Client: How does a nanobody grip a stretch of beta sheet where glycines and hydrophobic side chains lie among acidic ones? My target is a DUF3224 domain-containing protein from Ramlibacter.

Target sequence: MKLLPTSALCRAALMVVCTASASAAFAGPDRPFKGSLQVEERIGRLGRCPGPQGQPSLGGTFTGTGHATHLGAVQISGSHCITSEPGTPPPAFSLAEGHMTMHSASGDEVLADYAGVFTLVTTGTYTFAGQYVITGGTGRFSDATGGGALTGTLTGDVPSFQQSVSLDALGDIRY

Starting nanobody: DVQLQASGGGSVQAGGSLRLSCVASQNILSIALMGWYRQVPGSQRERVALITRFPTQYAGSVEGRFTISRDNAKNSIYLQMNNLKPEDSAVYYCRALTSGDYWGQGTQVTVSS

This is the structural model for those sequences.
Amino acid sequence: MKLLPTSALCRAALMVVCTASASAAFAGPDRPFKGSLQVEERIGRLGRCPGPQGQPSLGGTFTGTGHATHLGAVQISGSHCITSEPGTPPPAFSLAEGHMTMHSASGDEVLADYAGVFTLVTTGTYTFAGQYVITGGTGRFSDATGGGALTGTLTGDVPSFQQSVSLDALGDIRY
Amino acid sequence: DVQLQASGGGSVQAGGSLRLSCVASQNILSIALMGWYRQVPGSQRERVALITRFPTQYAGSVEGRFTISRDNAKNSIYLQMNNLKPEDSAVYYCRALTSGDYWGQGTQVTVSS
């Protein structure tokens, strides 16, 4: 027996057994999730990223703004580790352990993890191809799940370790 | 551009197993978010499982019974469905998300009691 809306459970009168589970709670339907984001990334040492012999490894931190379905206008922030995977030689790099928060003007948040690969296309321009998964949020998004593709274009001055990034998210959300 | 071919459906009695396969026409599994969805006539399509660079996501109704996997060399993902129930009967679709959104044509699964 799978259960359901809590109101329906409460109407199950004086039944001794209320095993009508809330574990696979009846969430809303899967809905399209699309985002268009512009962020500024700073690359540097990031203490949570693993490095050889306990030394901090390279990471990225970013802040920015954009728009996402269900959220409207958002402020976005996050960080990730920059690594090289076996079989991902220069001029490509992997992003791992990505964590981001999308914060709407209404105060609701969506949390996501992300990872992927960015690759040099031409001087000063990289592309990013990756994935995100929604890990939750606040308010109406507190139990949100979902995920999709995260793609983008990065431009920047390598000696300054700063990049402007345009990102597109495409996928779905359930909340 | 990307074509997805789903197969492996069929009829089975409750408690049985089936394995679905989805083959992509291009080598995209390393970058695409892939998954299985299902639809019962008259209902909306429901997400069943996502295979990602992160921990796999499952619908609560199938967790513990279904396992999604991939074989990048064969451009394929799979759905192992164990302990099937009549409510698992549906058309199952595979999906690939990159900068584009691609769907297979589906494969019917029918579970009789």

Consultant: It has to cover nonpolar surface while finding partners for the polar groups it buries. All structures and outcomes here are computed, so every verdict on binding is a prediction from a modelled interface, not a measurement.

Client: What does G100->T do in CDR3?

Consultant: The glycine only grazes target L170. This candidate ranks about level with the start, which stays in place. Threonine finds no steady partner, and binder R47 loses its salt bridge to target D172.

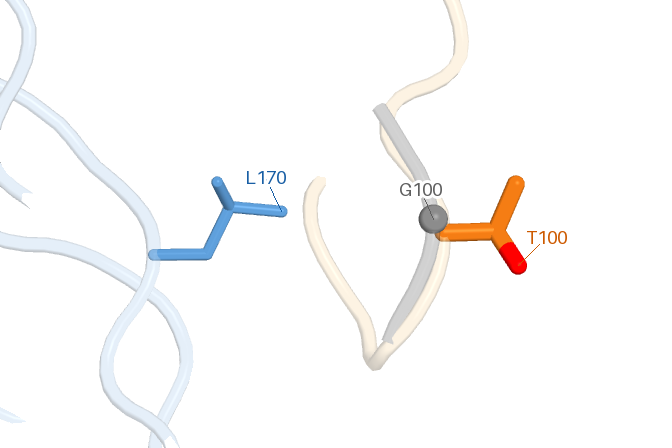
G100->T near target L170, with the old side chain gray, the new one orange and target residues blue. Throughout, dashed lines are the polar contacts of just the one model drawn; the text follows the consensus of the predictions, so the two can differ.

Client: And R53->G in CDR2?

Consultant: Arginine lies against target A115 and Q131, with a backbone hydrogen bond to the latter. The replacement ranks lower. The bond survives, but the packing disappears, which probably explains the drop.

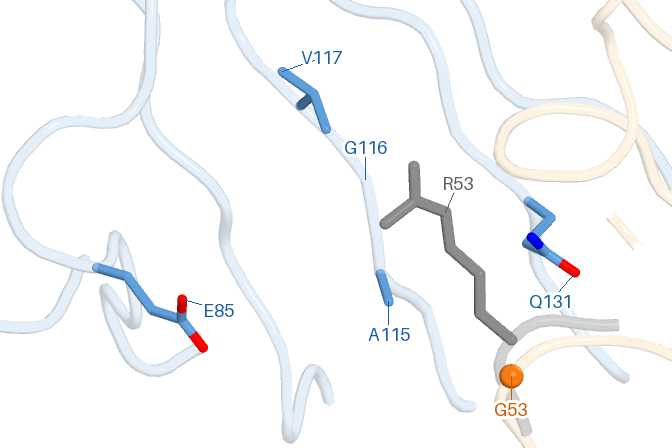
R53->G with target A115 and Q131.

Client: What about its neighbor, T52->L?

Consultant: Threonine rests on target V133. With leucine, the design ranks far lower. No reliable binding pose emerges, so crowding by the larger side chain is only a guess.

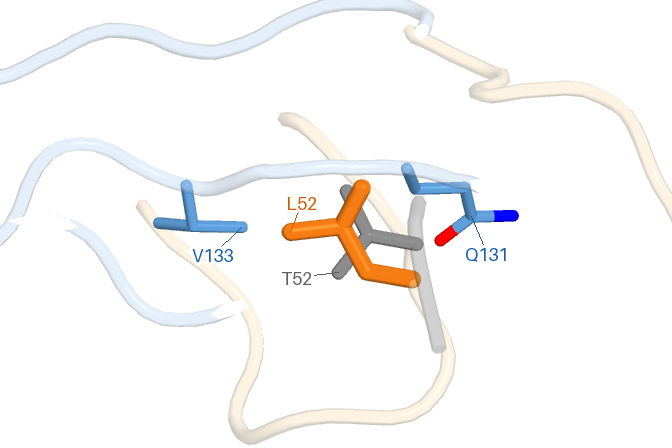
T52->L with target Q131 and V133.

Client: How does R53->W fare?

Consultant: Again, the arginine touches target A115 and Q131. This candidate ranks higher and becomes the best design so far. Tryptophan keeps those contacts and adds target G116 and G130, while binder I31 gains a backbone hydrogen bond to target Q131. A flat ring plausibly suits the backbone that glycines leave exposed.

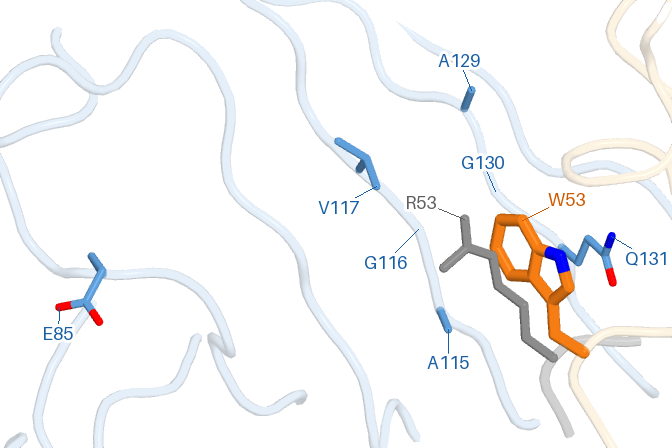
R53->W with target A115, G116, G130 and Q131.

Client: And G100->T with that tryptophan present?

Consultant: Glycine still just brushes target L170. This time the replacement ranks lower. Threonine makes no lasting contact, although binder R47 and L97 gain packing on target T145 and G148, respectively. The contacts do not explain the decline.

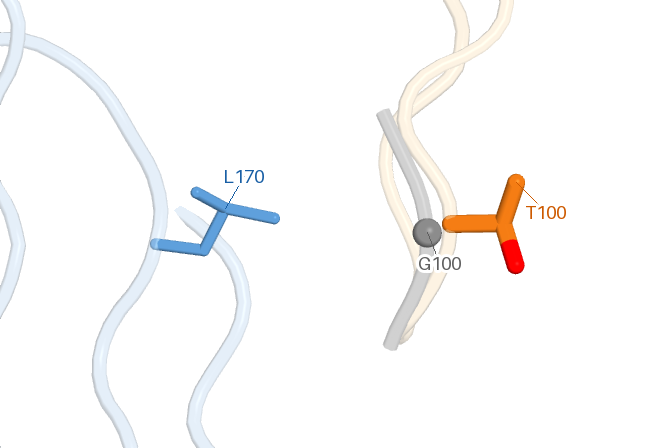
G100->T beside target L170.

Client: What happens with P55->R in CDR2?

Consultant: Proline has no steady contact with the target. Arginine ranks far higher and is carried forward alongside W53. It forms a salt bridge with target D113 and leans on V133. Binder L50 also gains target V133 and G146, though some other packing is lost. Pairing with the acid is the likely benefit.

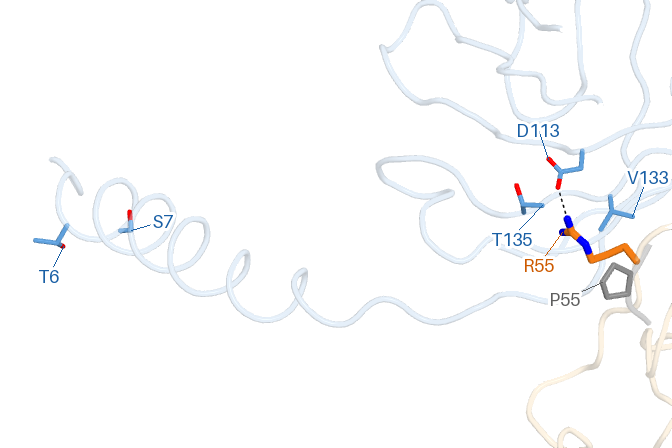
P55->R with target D113, V133 and T135.

Client: Next door, what about F54->T?

Consultant: Phenylalanine spreads across target D113, Y114, A115, Q131 and V133. The candidate ranks far lower than the best design so far. Threonine holds none of these contacts, and several others vanish elsewhere. It seems too small and polar to cover this patch.

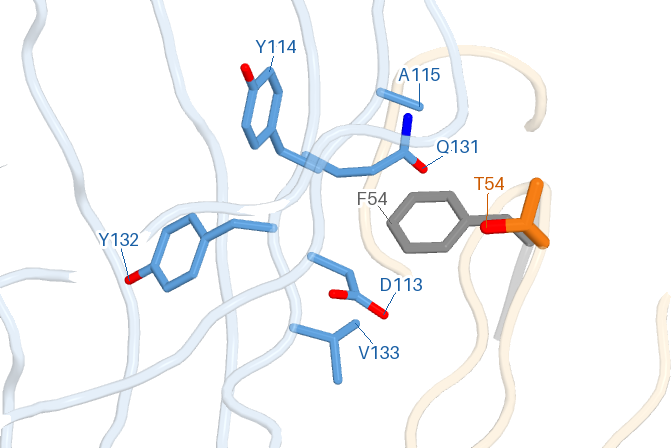
F54->T with target D113, Y114, A115, Q131 and V133.

Client: And R55->I?

Consultant: Arginine pairs with target D113 and touches V133. Isoleucine ranks far lower. It retains the V133 contact but cannot form the salt bridge, suggesting that hydrophobic contact alone is insufficient.

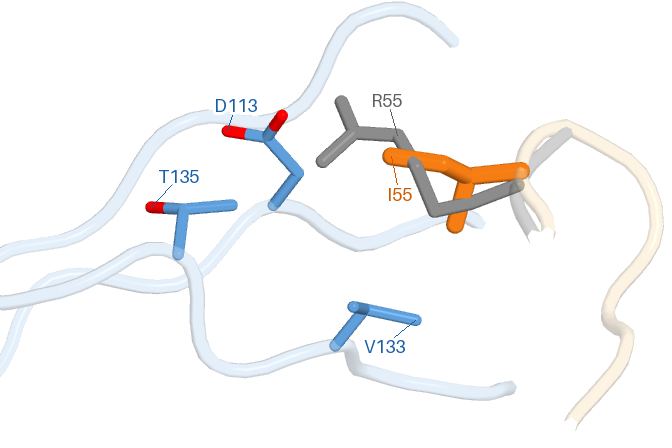
R55->I with target D113 and V133.

Client: What about a polar replacement, R55->N?

Consultant: The same contacts with target D113 and V133 are at stake. This also ranks far lower, so arginine stays. Asparagine reaches V133, but it is short and neutral and loses the bridge. Charge and reach both appear useful.

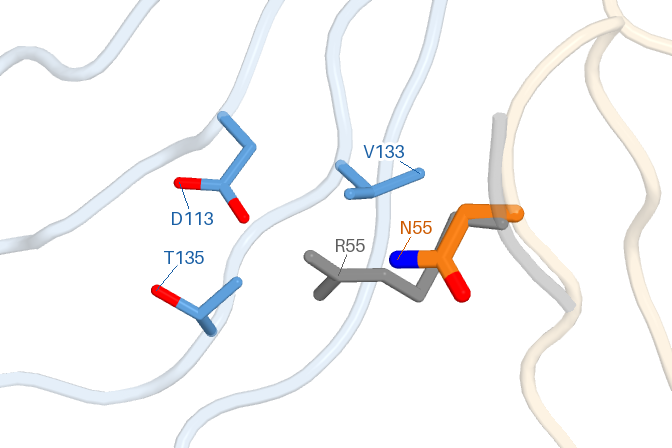
R55->N with target D113 and V133.

Client: Over in CDR3, what does L97->G do?

Consultant: Leucine sits against target L170 and G171. Removing its side chain leaves the design ranking far lower. There is no dependable pose to inspect, but lost hydrophobic contact or a looser loop could be responsible.

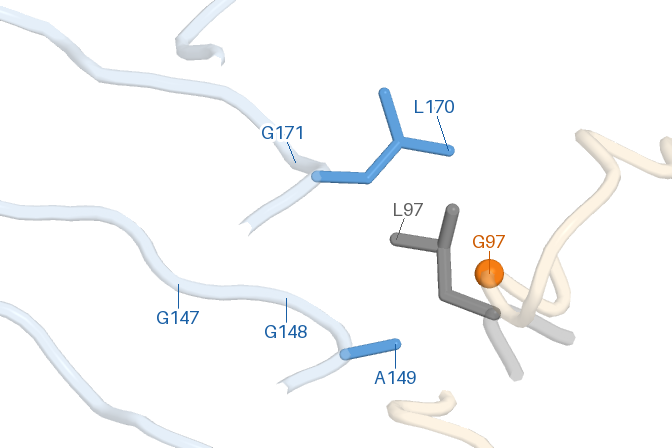
L97->G with target L170 and G171.

Client: And L97->F?

Consultant: It replaces that same leucine on target L170 and G171. The candidate ranks higher, so F97 joins W53 and R55 in the best design so far. The ring keeps both contacts and extends to target G148, probably covering this glycine-rich surface more fully. A backbone hydrogen bond to target Q131 also shifts from binder I31 to L29.

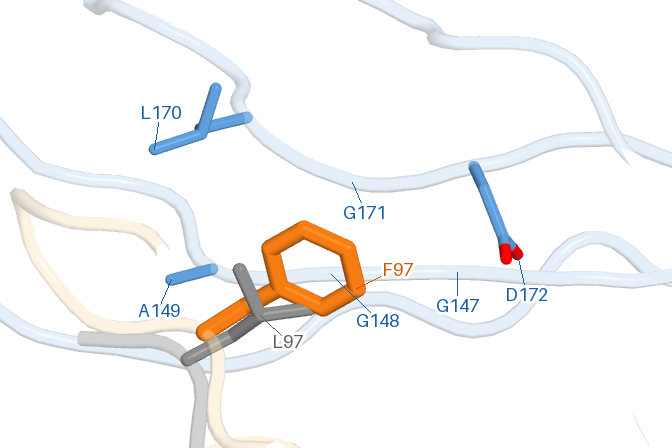
L97->F with target G148, L170 and G171.

Client: How does F54->L compare?

Consultant: The ring still spans target D113, Y114, A115, Q131 and V133. Leucine ranks far lower. It merely skims D113, while binder W53 picks up target D113 and Y114. Taken with the threonine result, this suggests a need for the ring's breadth as well as its hydrophobicity.

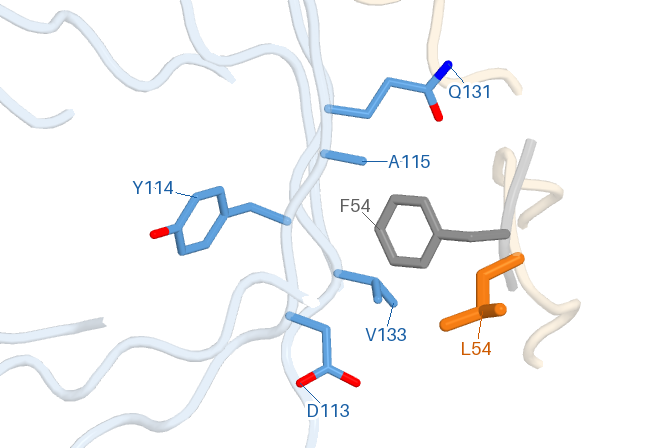
F54->L with target D113, Y114, A115, Q131 and V133.

Client: What about L33->H in CDR1?

Consultant: Leucine covers target G147 and G148. The replacement ranks lower. Yet histidine keeps that packing and adds hydrogen bonds to the backbone of target Y132 and G148. Burying a polar ring may cost more than those bonds return.

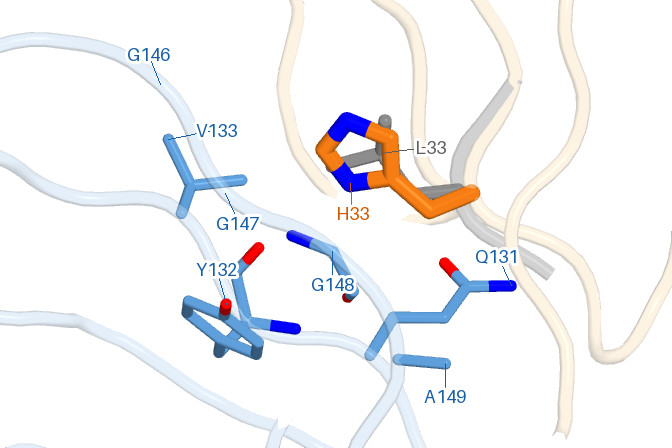
L33->H with target Y132, G147 and G148.

Client: And S30->D in the same loop?

Consultant: Serine makes a backbone hydrogen bond to target Q131. The ranking is essentially unchanged, and serine stays. Aspartate only grazes Q131, while binder W53 gains a hydrogen bond to it, perhaps compensating.

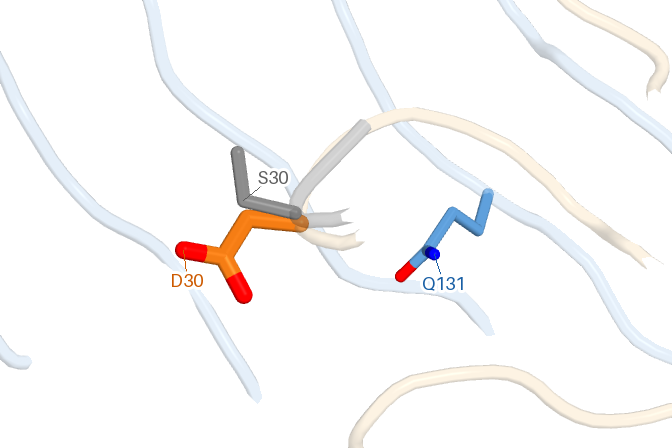
S30->D beside target Q131.

Client: What does L50->I do in CDR2?

Consultant: Leucine touches target V133 and G146. The two designs rank about equally, so leucine remains. Isoleucine keeps only G146, suggesting that this position's contact with V133 is dispensable.

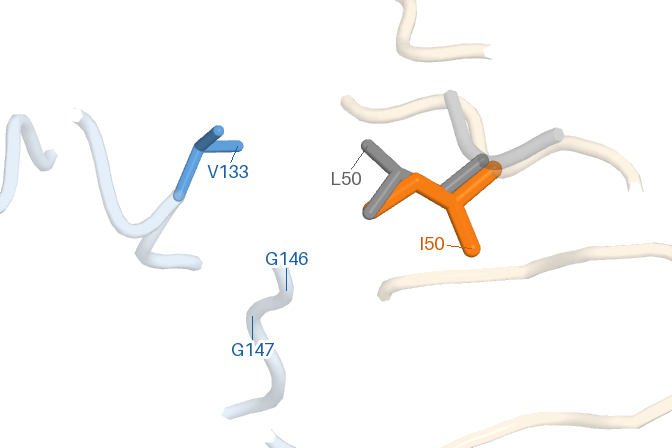
L50->I with target V133 and G146.

Client: And S99->G in CDR3?

Consultant: Serine lightly brushes target T151 and L170. The candidate ranks about the same and is not kept. Glycine skims those residues and target A149, so the serine side chain probably contributes little.

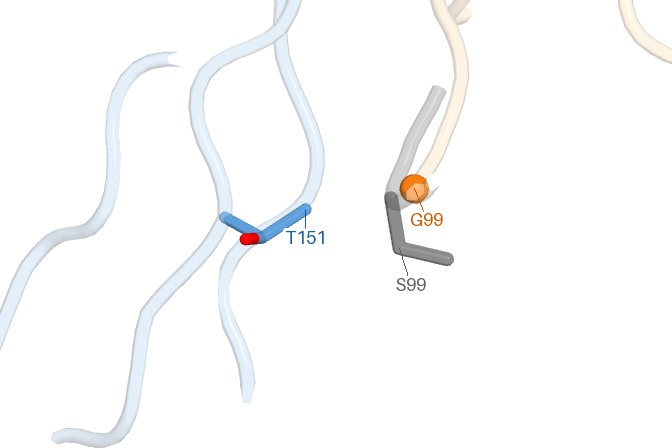
S99->G beside target T151.

Client: Which design is best overall?

Consultant: The one carrying R53->W + P55->R + L97->F. It ranks far higher than the start, and its interface is predicted with confidence.

Final sequence: DVQLQASGGGSVQAGGSLRLSCVASQNILSIALMGWYRQVPGSQRERVALITWFRTQYAGSVEGRFTISRDNAKNSIYLQMNNLKPEDSAVYYCRAFTSGDYWGQGTQVTVSS

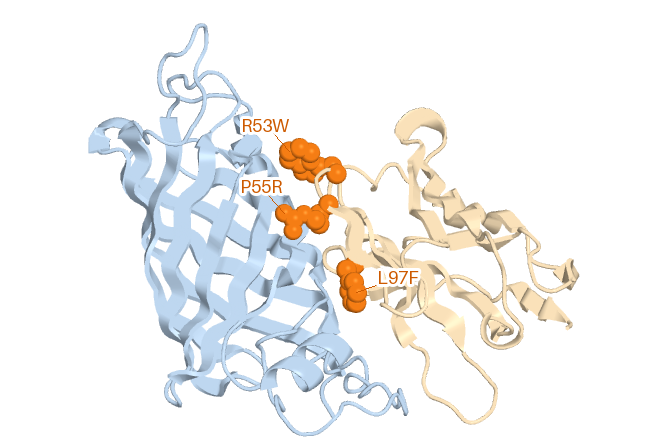
The final complex, with the target pale blue, the binder pale orange and side chains that differ from the start as orange spheres.

Client: So what does this target want from a binder?

Consultant: The predictions favor broad aromatic side chains at three binder positions: W53 over target A96 and A115, F54 across the patch around target Y114 and V133, and F97 over target G148, L170 and G171. They also favor a long, positive side chain at binder position 55, facing target D113.

Around these, binder R47 forms modelled salt bridges with target D30 and D172, binder Y37 and R95 also engage D172, and CDR1 makes backbone hydrogen bonds to target Q131, though no candidate isolates what these contacts are worth.

The predictions favor keeping the binder's compact T52, nonpolar L33 and G100, while positions 30, 50 and 99 tolerate the replacements tried. They argue against shrinking 53, 54 or 97, neutralizing 55, or assuming that extra hydrogen bonds will pay for burying a polar group.